An aspartate on a helix near the C-terminus of the target, a glutaredoxin from a flowering plant (Magnoliopsida), marked one side of the site studied here. The rest took in a short strand, the end of the N-terminal helix and neighboring loops. The binder was an antibody Fv with a heavy chain (HC) and a light chain (LC).

Target sequence: MAMNKAKELVSTNPVVVFSKTSCPFCVKVKQLLNQLGAKYTTVELDTEKDGGEIQSALHEWTGQRTVPNVFIGGNHIGGCDKTTGMHQEGKLVPLLADAGAVASASASA

Starting design: VH: QVQLVQSGAEVKKPGASVKVSCKASGYTNKLARMHWVRQAPGQGLEWMGYIRPVNGVTKYNEKFKGKATMTSDTSASTAYMELSSLRSDDTAVYYCARAPGGEGDFEYWGQGTTVTVSS VL: DIVMTQSPSTLSASVGDRVTITCKASQSISNDLAWYQQKPGKAPKLLISDATSLQSGVPSRFSGSGSGTEFTLTISSLQPDDFATYFCQQNDYFTSTFGQGTKLEIK

A model of the two together, with the target as the first chain:
Amino acid sequence: MAMNKAKELVSTNPVVVFSKTSCPFCVKVKQLLNQLGAKYTTVELDTEKDGGEIQSALHEWTGQRTVPNVFIGGNHIGGCDKTTGMHQEGKLVPLLADAGAVASASASA
Amino acid sequence: QVQLVQSGAEVKKPGASVKVSCKASGYTNKLARMHWVRQAPGQGLEWMGYIRPVNGVTKYNEKFKGKATMTSDTSASTAYMELSSLRSDDTAVYYCARAPGGEGDFEYWGQGTTVTVSS
Amino acid sequence: DIVMTQSPSTLSASVGDRVTITCKASQSISNDLAWYQQKPGKAPKLLISDATSLQSGVPSRFSGSGSGTEFTLTISSLQPDDFATYFCQQNDYFTSTFGQGTKLEIK
């Protein structure tokens, strides 16, 4: 049930951030995505009825227990450090564009 | 259950073009990429690139840029790969392949399409 | 730009033998490595993902190990159905690379 919900969210939304409303690192990731103009879906596990079950399913599926838990284009990216690190390496924006989450300046080329 | 069904074998002359199709069924992942893989006679597997049908984004192996063009028709659940300016060394089996998620290893494969280029 | 090198290119073995096929990456790929089996005239079949994870329906005599730059596929007791060509594959977010293949022949 929760595993299927997590997989459906990840497979139907270009960017999914599994989050908690009280999490400062979740805010940092959302701020980065906002700065990049990215379209993303947030799932606030602390307000979801089955949030604990979803988090457990994500841990079983990806090995990551923590939030933020970020997926782009159906790919597990990781948490705040991984996401910001990919940005610093110049890999985040191309990955977002590949998923259709940002407008691609090179889409016409 | 997921199936990838490819168009039939093609025999072409040098200089012609060919368009191979790959129809997906039983698949619900909207973000999935469709990959294309080449295998020349007696040779190994070569990744050619992918298309993500939901948004049309493509990525090509540099070796096949200018040779291959990948497109899709989401209403028909079909991906296409067109090979242009065919040469005899384009003779190969061409597979479509797909991971179950948005990325990952190729769990699903088409049956292959043999393209033979001869004068 | 990652090169995947398999060894040996051809392997002759008897039913019941333990066989090992190796795959080396030109740079670290962590555990992002898959193994495929291909029989003549057929599409490849995924055996192992993430270096060690056996796919559903694959016999337990198949196992994978390794990380970083060196990986192995082991068949603990070779069966007649295992004569095929084996490929390793590296995937990243954008590109993919196959090894050149190892043909496993019956002695």

All structures and all changes in binding were computed predictions, and none was measured. Numbering runs sequentially along each chain, and residues without an HC or LC label belong to the target.

In the starting model, HC R33, HC Y50, HC R52, HC N55 and HC V57 surrounded that aspartate, D98. CDR-H1 lay against S11, T12 and G73, CDR-H3 met N75, and CDR-L3 covered a patch extending from N75 to P94 and L95. Each trial made one swap in the baseline, the best design up to that point, and was compared with it.

The first trial, LC Y93L, replaced a CDR-L3 tyrosine that rested against N75, I77, M86 and L95. The swap was predicted to strengthen binding and was carried forward. Of those partners, leucine kept only M86, while HC R52 gained contact with A99. A smaller hydrophobic side chain may have let the neighboring loops settle better, although the contacts alone did not explain the gain.

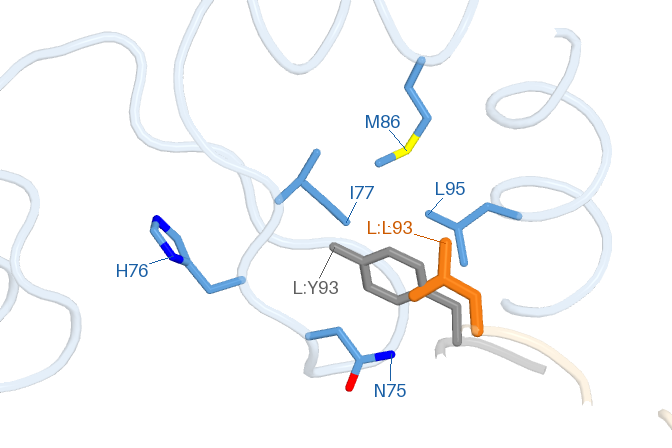
LC Y93L beside N75, H76, I77, M86 and L95, with the old side chain gray, the new one orange and target residues blue. Here and below, any dashes link polar atoms that lie close in one sampled model; the text follows the consensus of the predictions, so the two can differ.

HC G104K placed a lysine in CDR-H3, where glycine had made no consistent contact with the target. The modelled interaction got stronger, and this variant became the baseline. The lysine only grazed N75, but HC G102 formed a backbone hydrogen bond with G74, LC L93 reached N75 and LC F94 reached K91. Meanwhile, the contact of HC R52 with A99, the hydrogen bond from HC N55 to A99 and the contact of LC F94 with D98 were lost. The benefit was probably indirect, since replacing glycine restricts a loop's backbone and could have positioned this one against the target.

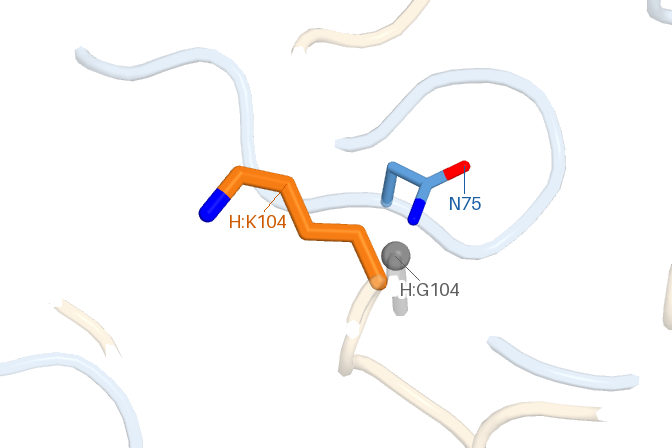
HC G104K shown with target residue N75.

In CDR-H2, HC Y50V removed a tyrosine that both lay against D98 and hydrogen-bonded to it. The result was a large predicted loss. Valine made no lasting contact with the target, presumably because it was too short to reach the aspartate and had no side-chain donor to offer it.

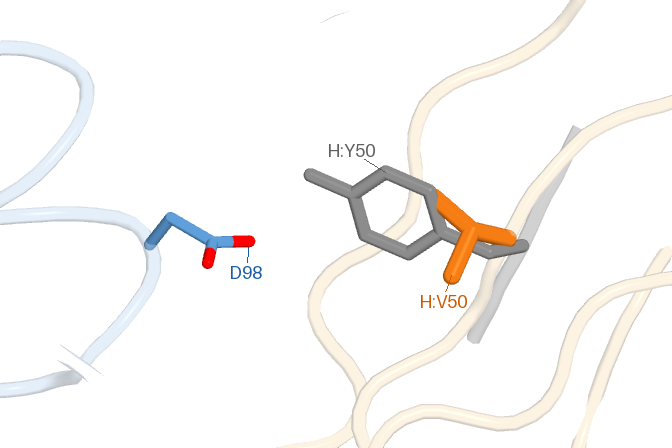
HC Y50V shown with target residue D98.

HC R52E reversed the charge of a CDR-H2 arginine that formed a salt bridge with D98 and hydrogen bonds to the backbones of G73 and D98. This was computed to be highly unfavorable. The variant could not be placed reliably on the target, so its contacts were unknown. A glutamate side chain cannot donate those hydrogen bonds, and it would likely have repelled D98.

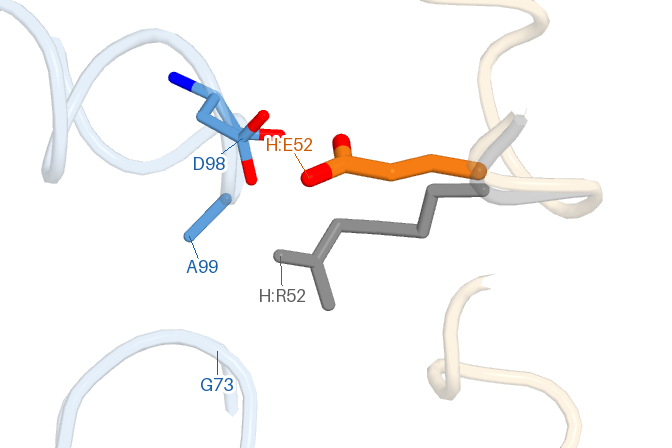
HC R52E, laid onto the earlier design's pose, with G73, D98 and A99.

The next trial, HC L31T, changed a CDR-H1 leucine that sat against S11, T12 and G73. The variant was expected to be a weaker binder. Threonine kept the same neighbors and added a backbone hydrogen bond with S11, and HC R52 regained A99. These contacts did not account for the loss, though a smaller, more polar side chain may have covered the patch less effectively.

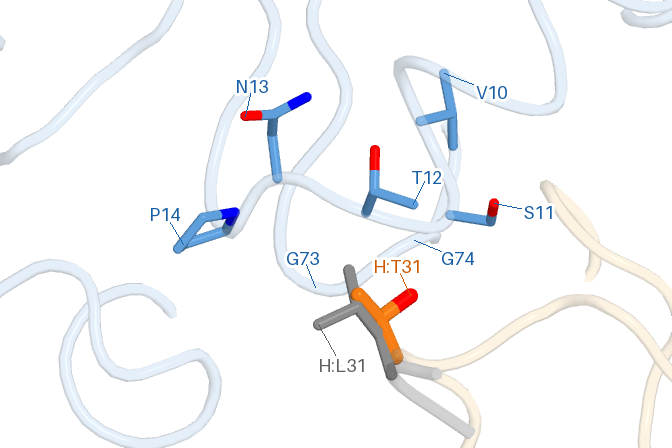
HC L31T with the V10 to P14 segment, G73 and G74.

HC R52P put proline in place of the arginine that linked G73 and D98. The modelled interaction got much weaker, and no dependable arrangement of the complex emerged. Proline offers neither a positive charge nor a hydrogen-bond donor, and its ring may also have distorted CDR-H2.

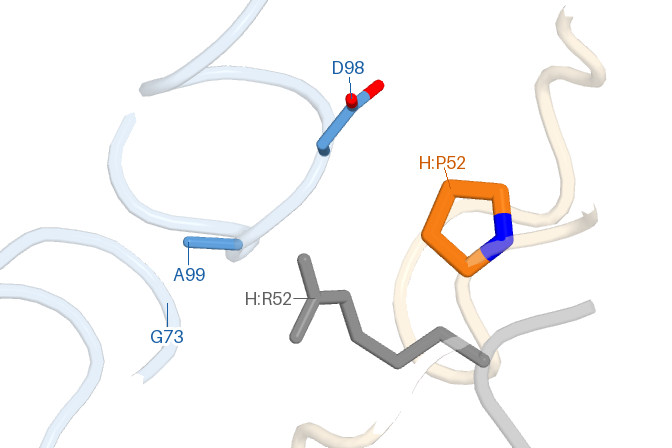
HC R52P shown with G73, D98 and A99.

With HC L31K, the leucine beside S11, T12 and G73 gave way to a long, positively charged side chain. The swap was predicted to weaken binding greatly. The model was too uncertain to assign contacts, but one plausible cost was the partial burial of a charge against residues that offered no countercharge.

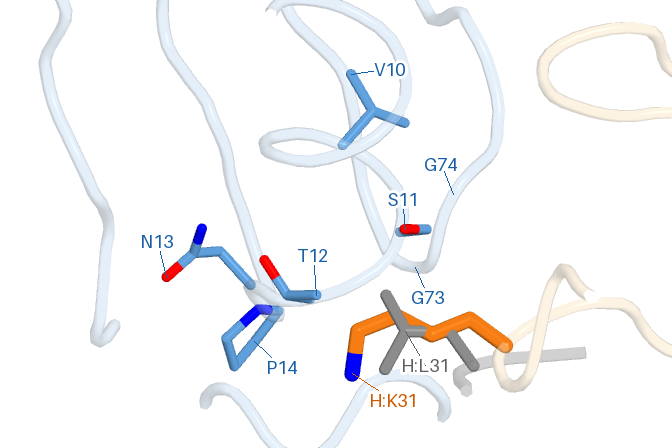
HC L31K with target residues V10 to P14, G73 and G74.

HC Y50F deleted only the hydroxyl of the tyrosine that touched and hydrogen-bonded to D98. A large predicted loss followed. The phenylalanine ring still lay against D98, and HC R52 picked up A99, but the hydrogen bond was gone. Because so little else changed, this trial suggested that the hydroxyl's bond to D98 supplied much of the tyrosine's value.

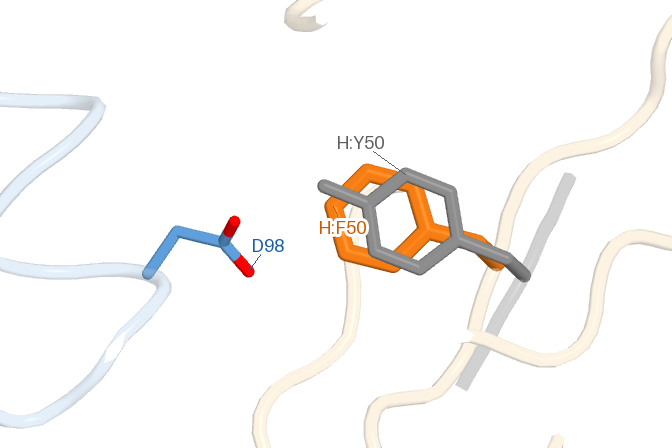
HC Y50F beside target residue D98.

HC Y50N exchanged the same tyrosine, with its ring and hydroxyl at D98, for a small amide. The variant was expected to be a far weaker binder, and its position on the target was unresolved. Asparagine can donate hydrogen bonds, but it probably could not deliver one across the distance that tyrosine spanned.

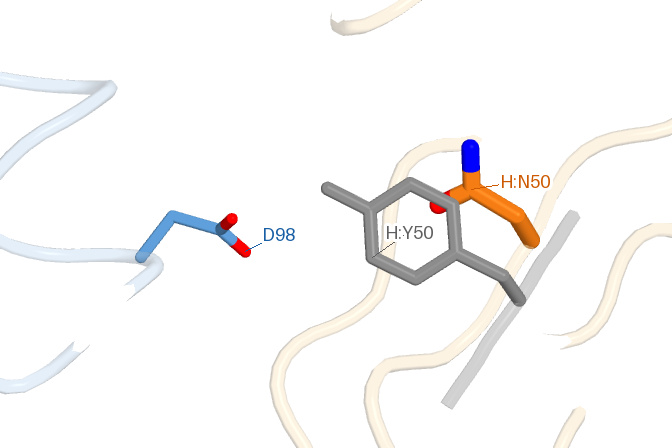
HC Y50N shown with target residue D98.

HC L31W introduced the largest aromatic side chain where leucine had met S11, T12 and G73. It was computed to be strongly unfavorable. Tryptophan hydrogen-bonded to the S11 backbone and spread over S11, N13, P14, G73, G74 and A99. Elsewhere, LC D32 gained a salt bridge with K82, while LC F94 lost L95. The bulky ring may have shifted the whole Fv, so that broader local contact came at the expense of fit across the site.

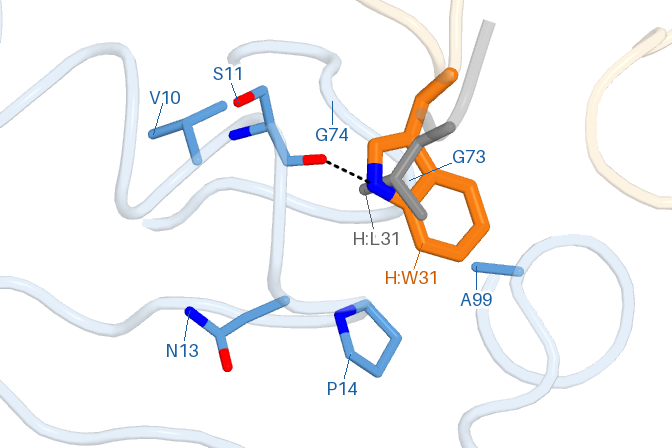
HC L31W with V10, S11, N13, P14, G73, G74 and A99.

Also in CDR-H1, HC N29S shortened an asparagine that only brushed S11. Predicted binding was essentially unchanged, and the baseline was retained. Serine settled against S11, suggesting that either small polar residue could serve at this position.

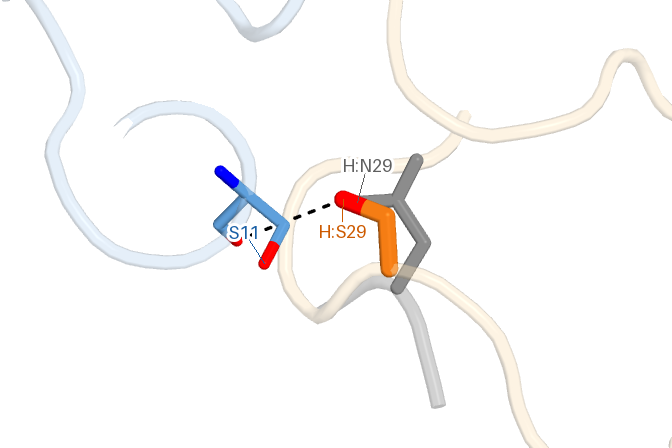
HC N29S beside target residue S11.

HC R52S substituted a small hydroxyl-bearing residue for the arginine that paired with D98 and bonded to the G73 and D98 backbones. The swap was predicted to weaken binding sharply, and it yielded no trustworthy model of the complex. Since serine brings neither glutamate's charge nor proline's rigidity, the absence of arginine's own interactions was the simplest explanation for all three results.

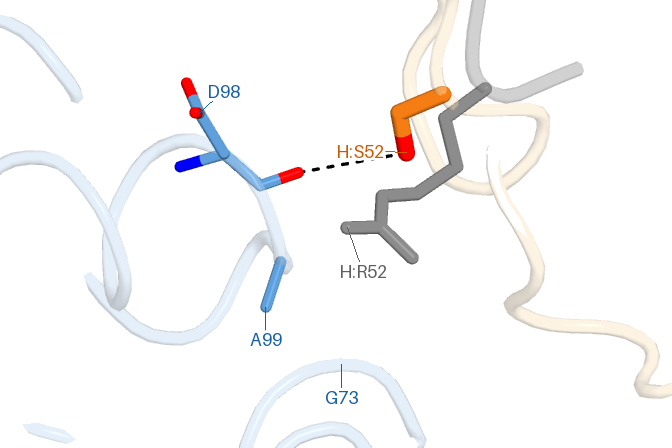
HC R52S shown with G73, D98 and A99.

HC N55M replaced a CDR-H2 asparagine that hydrogen-bonded to the backbone of D98. The modelled interaction got weaker. Methionine lay against A99 instead, and D98 also lost its salt bridge with HC R33, its packing against HC Y50 and its backbone hydrogen bond from HC R52. New contacts appeared between HC L31 and P14, HC R33 and N75, and LC L93 and I77, but apparently did not compensate. The asparagine may therefore have helped hold its neighbors in place around the aspartate.

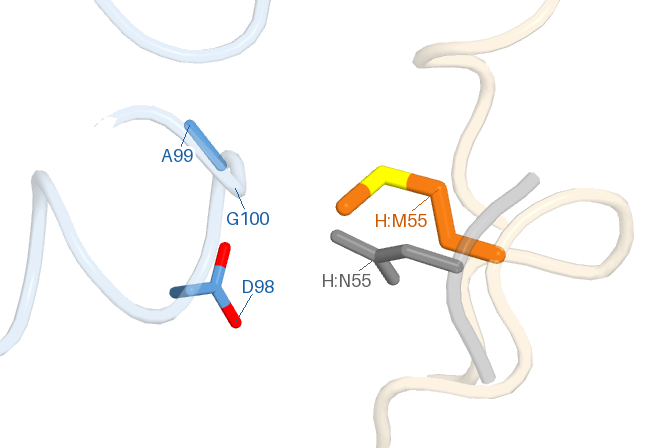
HC N55M with target residues D98, A99 and G100.

In CDR-H3, HC G101V added a branched hydrophobic side chain where glycine had made only glancing contact with W61. This gave a large predicted gain, and the variant became the baseline. Valine nestled against K7, V10 and S11 on the N-terminal helix, as well as W61. It likely filled space that glycine had left open, burying the nonpolar surfaces of V10 and W61 while leaving the other contacts in place.

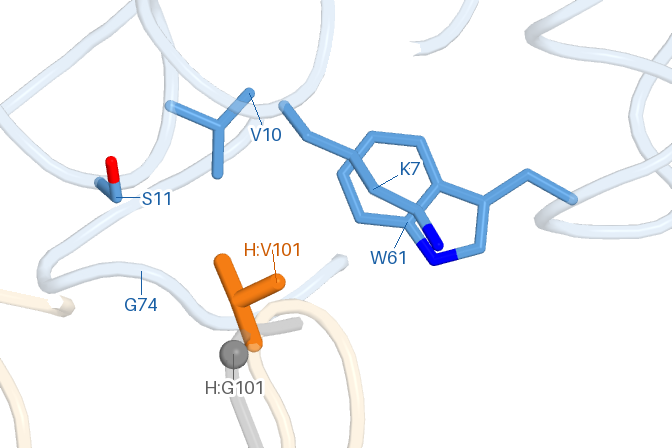
HC G101V with K7, V10, S11, W61 and G74.

HC L31F was made in this baseline, where the leucine touched S11, T12, N13 and G73. The swap was computed to be about neutral and was not adopted. Phenylalanine kept those partners and added P14, but HC N29 and HC V101 both lost contact with S11. The position seemed to accommodate a hydrophobic ring smaller than tryptophan's, with the added contact perhaps offset by the losses nearby.

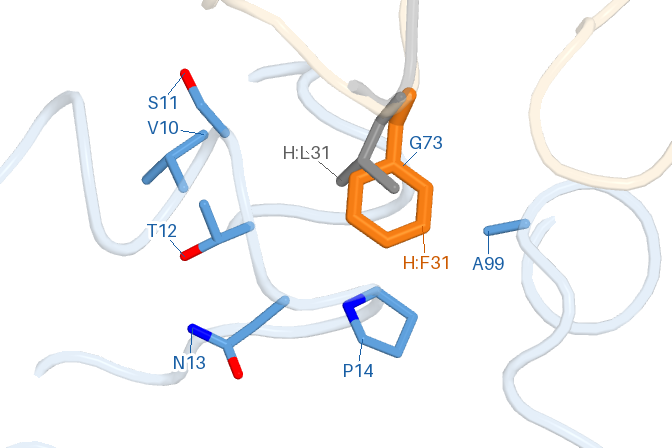
HC L31F with the V10 to P14 segment, G73 and A99.

HC Y50K offered D98 a positive charge in place of the tyrosine's ring contact and hydrogen bond. The outcome was a predicted loss. Lysine scarcely reached D98 and formed no salt bridge. HC R33 gained a hydrogen bond to N75 and HC R52 leaned on G73, while HC V101 lost V10 and HC G102 lost a backbone hydrogen bond that it made with H76 in the baseline. A flexible amine appeared to be a poor substitute for a hydroxyl held on a rigid ring. The loss was milder than for the other swaps here, though those had been made in a different baseline.

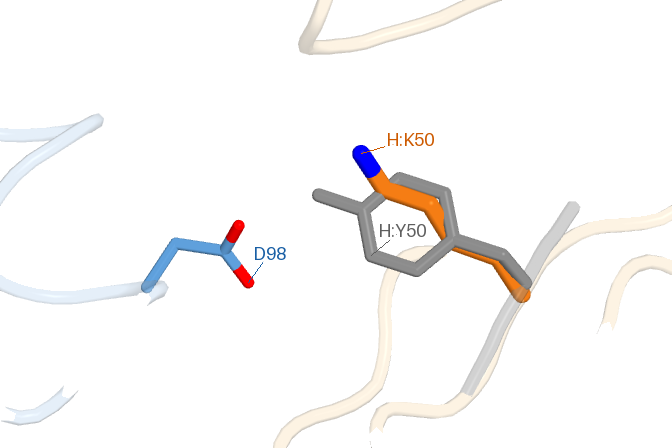
HC Y50K shown with target residue D98.

HC R52S was then repeated with HC V101 present. In this setting the arginine lay against D98 and A99, in addition to its salt bridge with D98 and its bonds to the G73 and D98 backbones. The variant was again expected to be a much weaker binder. This time contacts could be assigned, and serine kept only the hydrogen bond to the D98 backbone. HC N55 moved its bond from the backbone of D98 to that of A97, and LC D92 gained a salt bridge with K91, while HC L31 lost N13 and HC G102 lost its bond with H76. Better packing in CDR-H3 apparently could not replace the arginine's charge and reach.

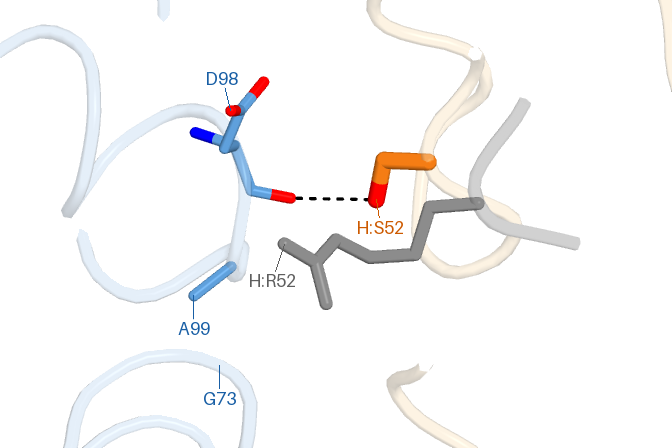
HC R52S with target residues G73, D98 and A99.

HC L31D brought a short acidic side chain to the place where leucine covered S11, T12, N13 and G73. The modelled interaction got far weaker. Aspartate touched only S11, probably because it had less nonpolar surface and was costly to strip of water. Together with the lysine result, this suggested that the patch disfavored charge of either sign.

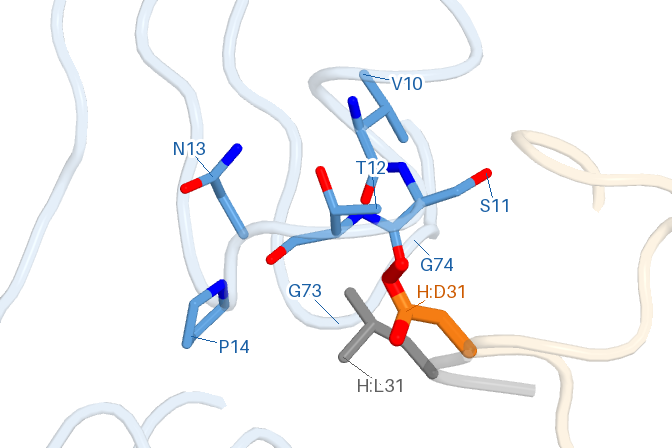
HC L31D with target residues V10 to P14, G73 and G74.

The best design overall carried LC Y93L, HC G104K and HC G101V. Its interface was modelled with confidence, and it was expected to be a much stronger binder than the starting design.

Final design: VH: QVQLVQSGAEVKKPGASVKVSCKASGYTNKLARMHWVRQAPGQGLEWMGYIRPVNGVTKYNEKFKGKATMTSDTSASTAYMELSSLRSDDTAVYYCARAPVGEKDFEYWGQGTTVTVSS VL: DIVMTQSPSTLSASVGDRVTITCKASQSISNDLAWYQQKPGKAPKLLISDATSLQSGVPSRFSGSGSGTEFTLTISSLQPDDFATYFCQQNDLFTSTFGQGTKLEIK

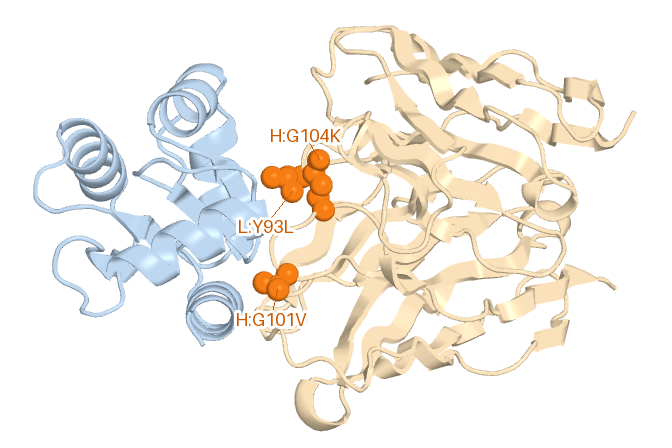
The whole final complex, with the target pale blue, the binder pale orange and the side chains that differ from the start as orange spheres.

Taken together, the predictions favored a binder that surrounded D98 with well-placed polar groups. Arginine at HC 52 supplied a salt bridge and reached the target backbone, tyrosine at HC 50 presented a hydroxyl on a rigid ring, and asparagine at HC 55 bonded to the D98 backbone. HC R33 added a salt bridge and LC F94 covered K91, P94 and L95, although neither was varied. At the N-terminal helix and nearby loops, the predictions favored hydrophobic side chains of fitting size: valine at HC 101 against V10 and W61, and leucine or phenylalanine at HC 31. They also preferred leucine to tyrosine at LC 93 and lysine to glycine at HC 104, with the CDR-H3 backbone bonded along G74 to H76, while HC 29 accepted asparagine or serine.

The swaps to avoid, on these predictions, were those that removed or repositioned a donor around D98, even a single hydroxyl, and those that put a polar, charged or tryptophan-sized side chain at HC 31.